# Designing a nanobody against the Spo0A C-terminal domain

The target is the C-terminal domain of sporulation initiation factor Spo0A, from Bacillota.

Target sequence: MIGLKKRDMKTILKAGAKARGLSLSEFRAEIQENIDNAVNSQDPAVQERFKKYFGNRIPTPEEYIYTITKKTKF

Starting nanobody, numbered sequentially along the chain: QVQLVESGGGMVQPGGSLRLSCAASGFPFLFFTMSWVRRAPGKGPEWVSVISALLGVTSYADSVEGRFTISRDNAKNTLYLQMNSLKPEDTALYYCARSSRPGGGGIDYWGQGTQVTVSS

Every structure and binding effect here comes from a computational prediction, and none is measured.

## CDR2 and the neighboring loops

The first design combines L55K and P102I. The nanobody's Leu55 rests against target Phe50, Tyr53, Tyr64 and Ile68, with a backbone hydrogen bond to Arg49, while Pro102 in CDR3 meets target Glu30. Binding drops sharply, per the model. No reliable pose emerges. A charge in that aromatic patch is a plausible cause, but the loss of the proline could also matter.

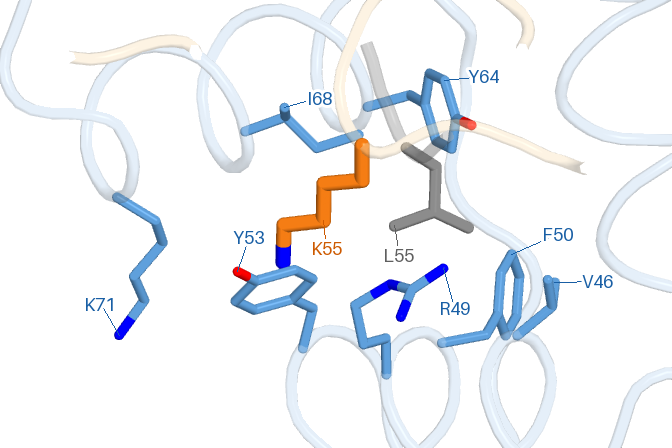
L55K laid onto the parent's pose near target Phe50, Tyr53, Tyr64 and Ile68, with the old side chain gray, the new one orange and target residues blue. These views use one predicted model apiece and draw its polar contacts as dashes; only those that persist from model to model count as bonds in the text.

Next come L54A and G56A. Leu54 contacts target Tyr64 and Ile68, and the Gly56 backbone hydrogen-bonds to target Arg49. The predicted verdict is a loss. The model cannot place this variant with confidence. Shortening the leucine probably gives up useful hydrophobic contact, though the two changes cannot be separated.

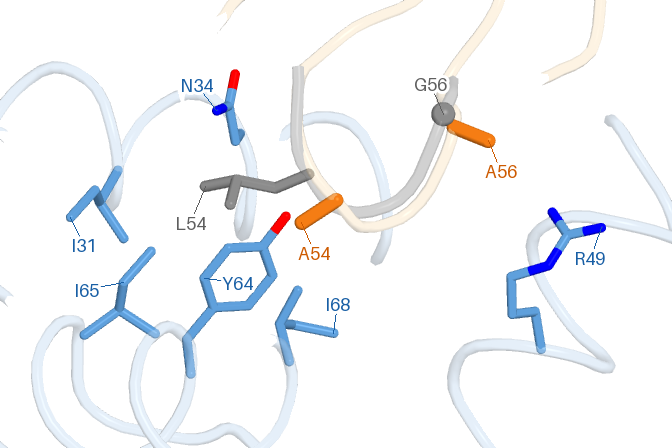
L54A and G56A near target Arg49, Tyr64 and Ile68.

V57N replaces a valine lying against target Ala38 and Val46. The variant's predicted affinity is roughly maintained, and the starting design remains the parent sequence. Asn57 hydrogen-bonds to the backbone of target Asn34, and binder Phe32 picks up target Ala19. The new contacts may just offset the lost packing.

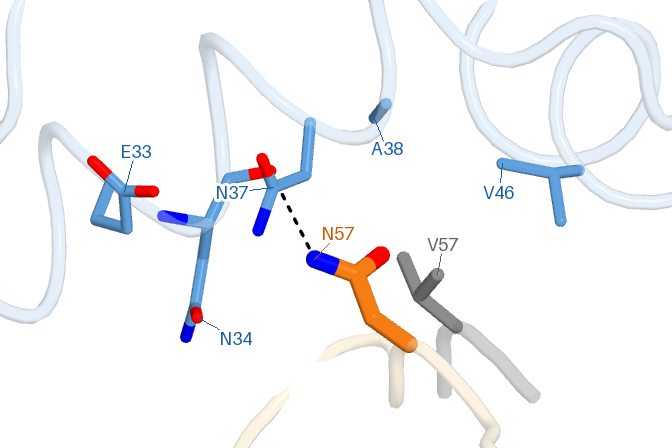
V57N beside target Asn34, Ala38 and Val46.

L54I and L55T alter both leucines on target Tyr64 and Ile68, the second of which also reaches Phe50 and Tyr53. The pair weakens predicted affinity and leaves the pose uncertain. Both replacements branch close to the backbone, and threonine is smaller and more polar, so they may cover this greasy surface less well.

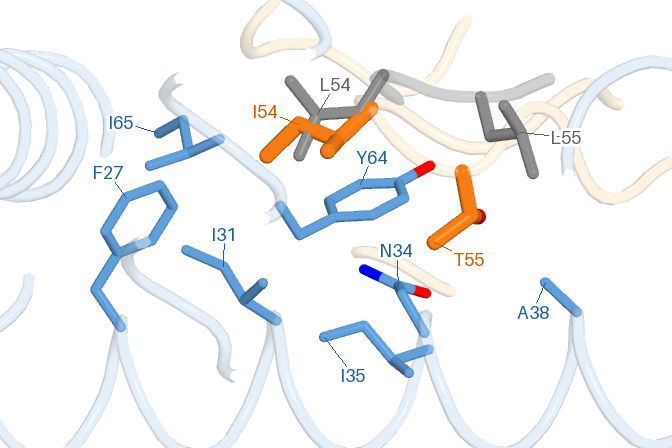
L54I and L55T with target Ile31, Asn34, Tyr64 and Ile65.

Now take L30I with G56I. Leu30 in CDR1 only grazes target Thr69 and Thr72, and Gly56 offers just its backbone bond to target Arg49. Binding rises sharply, per the model, and this becomes the parent sequence.

Ile56 keeps the bond and adds packing against target Phe50, Tyr64 and Ile68, while Ile30 meets target Thr69 and Phe74. Binder Phe31 also gains target Ala19, and binder Thr58 hydrogen-bonds to target Arg49. Placing a hydrophobic side chain in the aromatic patch looks like the main benefit, but L30I may contribute too.

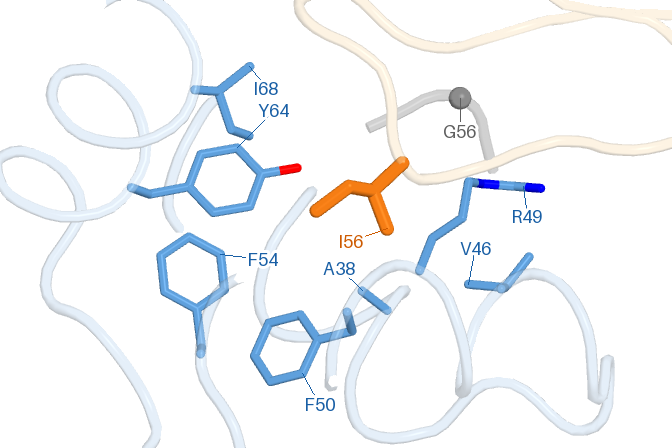
G56I among target Arg49, Phe50, Tyr64 and Ile68.

## CDR1 and CDR3 around target Arg20

F31N replaces a ring that lies across target Ala15, Gly16, Ala19, Arg20 and Ile65, at a position whose backbone hydrogen-bonds to Arg20. The computed verdict is a large loss, with no dependable pose. Small residues on a helix leave room for a broad, flat side chain, and asparagine is probably too small and polar to cover that surface.

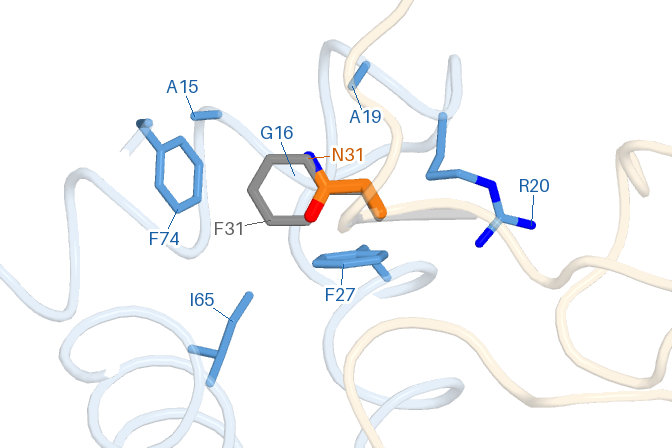
F31N laid onto the parent's pose near target Ala15, Gly16, Ala19, Arg20 and Ile65.

R101E reverses the charge of a CDR3 arginine that only brushes target Arg20. Predicted affinity decreases greatly, and the model finds no convincing complex. So faint a contact does not explain the result. A change in loop shape or repulsion from target Glu30, which the neighboring Pro102 touches, is possible.

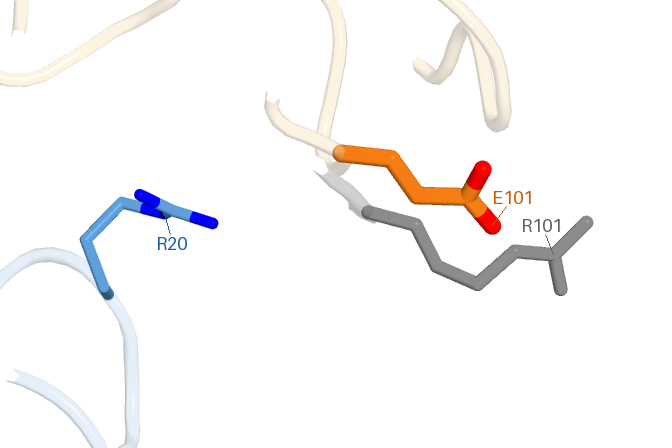
R101E beside target Arg20.

## CDR2 between target Asn34 and the aromatic patch

V57I adds one carbon to a valine that now sits against target Asn37 and Ala38. This greatly weakens modelled affinity. Ile57 touches the same residues, but binder Leu55 loses target Tyr53. The extra bulk may nudge the loop out of position.

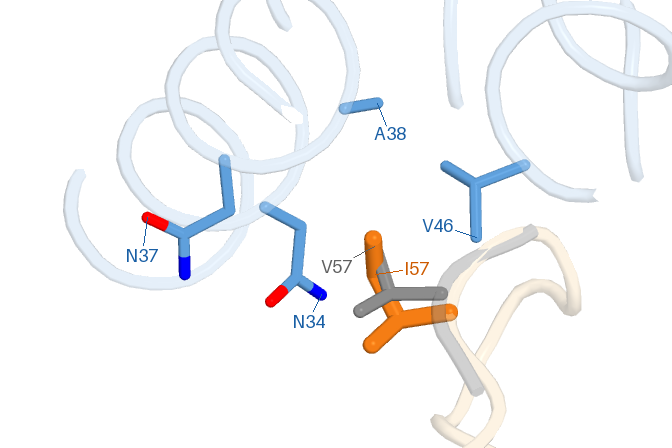
V57I next to target Asn37 and Ala38.

S52G and I56G remove two side chains. Ser52 has marginal contact with target Asn34, whereas Ile56 nestles against target Phe50, Tyr64 and Ile68 and bonds through its backbone to Arg49. Binding drops, per the model.

Gly52 has no stable contact, and Gly56 merely skims target Val46 and Arg49. The backbones of binder Ala53 and Leu55 now bond to target Asn34 and Arg49, respectively. Binder Phe31 trades target Ala15 and Ala19 for Thr69, and binder Leu54 loses target Ile65. This fits an anchoring role for Ile56, although S52G clouds the comparison.

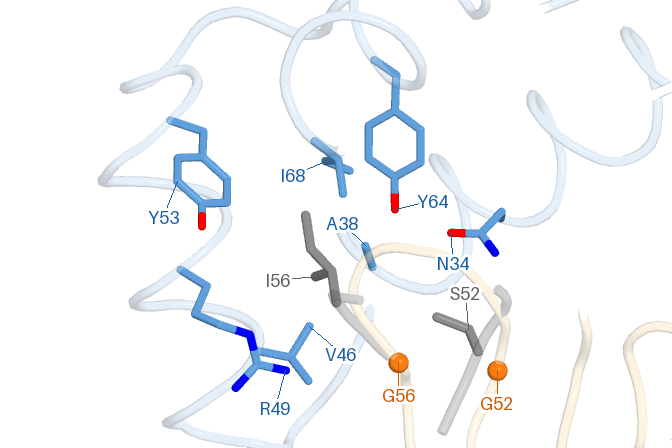
S52G and I56G with target Asn34, Arg49, Tyr64 and Ile68.

S52Y and I56N change the same pair, the serine near target Asn34 and the isoleucine in the aromatic patch. The predicted verdict is a large loss, and no trustworthy pose results. Burying an amide among hydrophobic groups may be costly, the tyrosine may crowd the interface, or both.

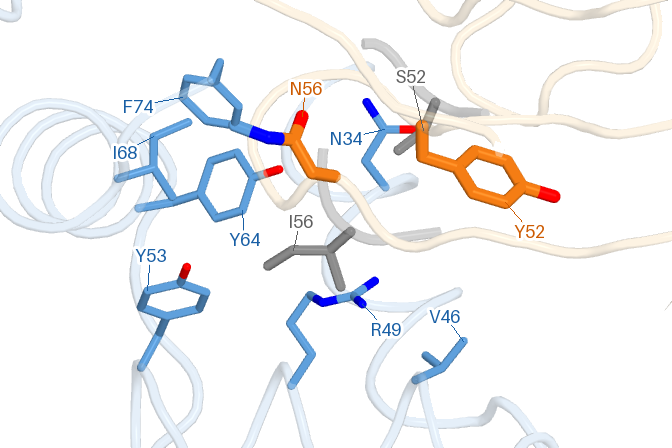
S52Y and I56N with target Asn34, Arg49, Tyr53 and Tyr64.

L55E puts an acid in place of a leucine whose packing partner in this parent is target Tyr53. Computed affinity decreases steeply. Glu55 does hydrogen-bond to Tyr53, and binder Ile56 gains contact with the same ring. That bond probably cannot repay the cost of drawing a charged group partly out of water.

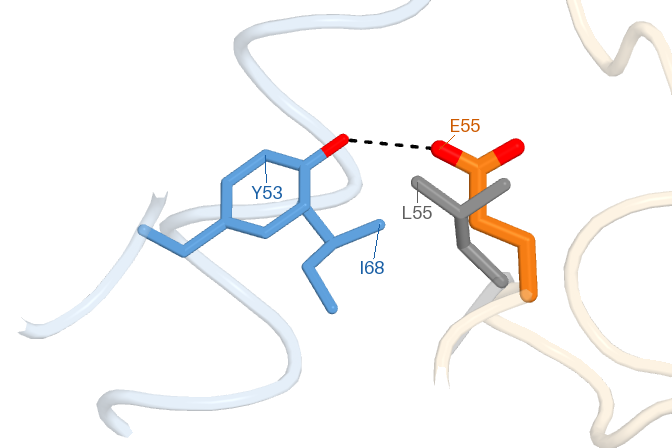
L55E beside target Tyr53 and Ile68.

L54N replaces the leucine on target Tyr64, Ile65 and Ile68 with an amide of similar shape. This severely weakens predicted affinity, and the nanobody has no clear placement. As a single change, it suggests that this position needs hydrophobic character.

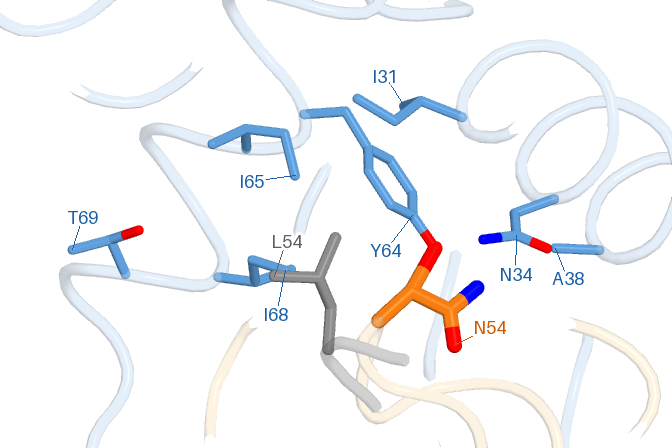
L54N near target Tyr64, Ile65 and Ile68.

V57Y introduces a ring where valine meets target Asn37 and Ala38. Binding drops sharply, per the model. Tyr57 finds no lasting partner, and binder Leu55 loses target Tyr53. The Leu54 backbone bonds to target Tyr64, while framework Arg72 and Asp73 reach target Phe74 and Lys73, respectively. The ring seems not to fit, shifting the nanobody into a less favorable arrangement.

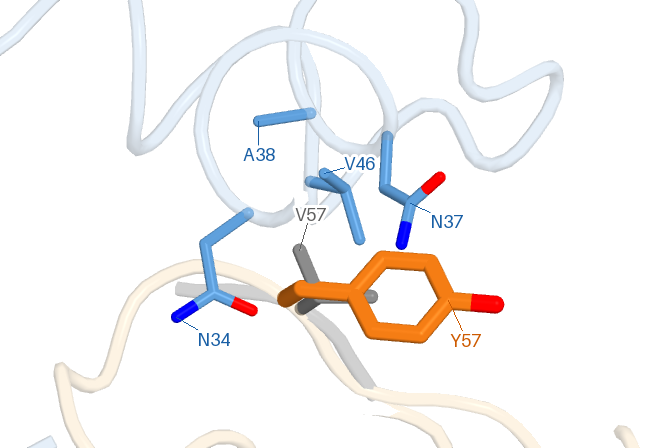
V57Y with target Asn34, Asn37, Ala38 and Val46.

V57N is now tried on the parent carrying Ile30 and Ile56, where the valine contacts target Asn37 and Ala38. The predicted verdict is a gain, and this becomes the parent sequence.

Asn57 hydrogen-bonds to the backbones of target Asn34 and Ala38 while still resting on Ala38. Binder Phe31 adds target Ile12, binder Ile56 adds target Tyr53, and framework Ala75 meets target Lys73. The same change was neutral earlier, so the two isoleucines may seat the loop where a compact amide can bond more effectively.

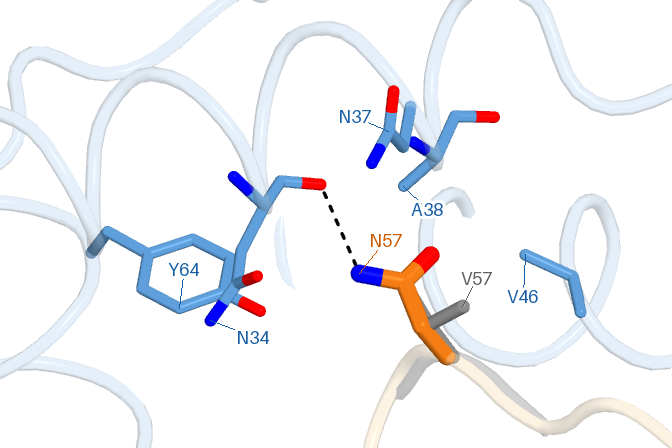
V57N beside target Asn34, Asn37 and Ala38.

## The hydrophobic contacts of CDR1 and CDR2

P28W and L54V change a proline touching target Ala19 and the leucine on target Tyr64, Ile65 and Ile68. The variant's predicted affinity decreases greatly. Trp28 reaches target Ala15 as well as Ala19, but Val54 no longer meets target Ile65. Binder Phe31 loses target Ala19, and binder Ala75 loses target Lys73. The tryptophan may compete with Phe31, or valine may be too short, and this design cannot tell which.

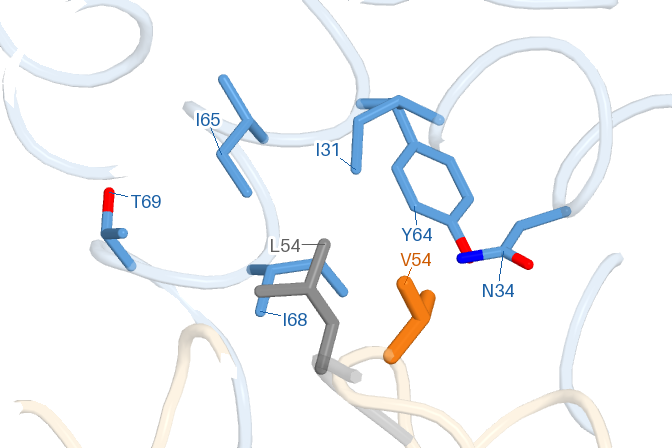
L54V near target Tyr64, Ile65 and Ile68.

L55F enlarges a leucine that now lies against target Tyr53 and Ile68. It weakens predicted affinity. Phe55 keeps both partners and adds target Arg49 and Phe74, while binder Ala75 loses target Lys73. The contacts alone do not explain the loss, though the larger ring may disturb how the nanobody sits.

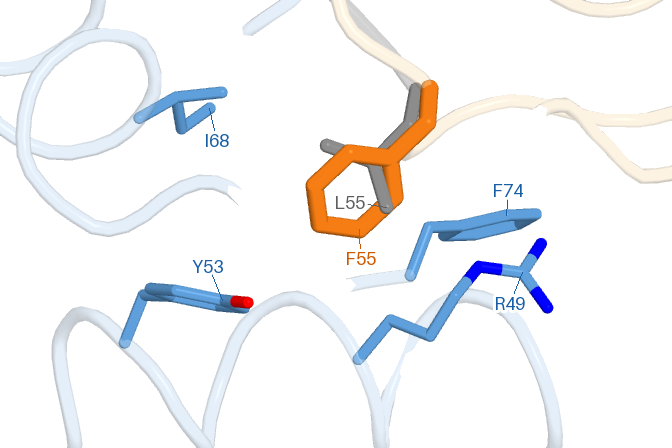
L55F among target Arg49, Tyr53, Ile68 and Phe74.

## The whole interface

The best design carries L30I, G56I and V57N, and is predicted to bind far better than the start, with a confidently modelled interface.

Final sequence: QVQLVESGGGMVQPGGSLRLSCAASGFPFIFFTMSWVRRAPGKGPEWVSVISALLINTSYADSVEGRFTISRDNAKNTLYLQMNSLKPEDTALYYCARSSRPGGGGIDYWGQGTQVTVSS

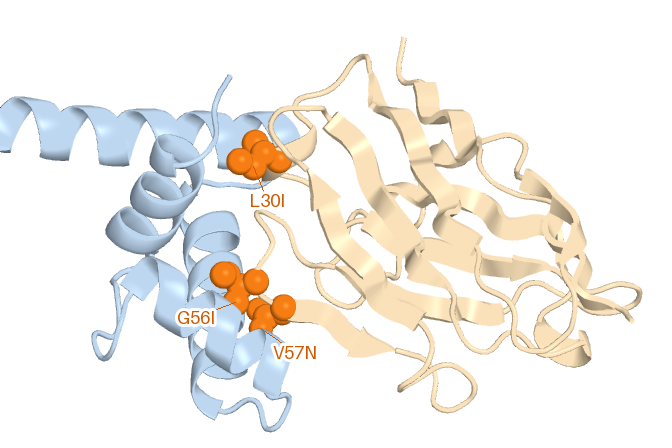
The final complex, with the target pale blue, the binder pale orange and side chains that differ from the start as orange spheres.

The predictions favor an aliphatic CDR2 tip, with Leu54, Leu55 and Ile56 covering target Phe50, Tyr53, Tyr64, Ile65 and Ile68. With that tip and Ile30 in place, they prefer a compact hydrogen-bonding asparagine at binder position 57, facing the backbone of target Asn34 and Ala38. In CDR1, they favor keeping aromatic Phe31 against the target helix from Ile12 to Arg20. Hydrogen bonds complete both patches, from binder Ile56 and Thr58 to target Arg49, and from the backbones of binder Phe31 and Ser100 to target Arg20.

On the binder, they disfavor polar or charged replacements at 31, 54 and 55, isoleucine or tyrosine at 57, phenylalanine at 55 and glutamate at 101. Shortening Leu54 or giving up Ile56 also looks unfavorable, though that evidence comes only from paired changes.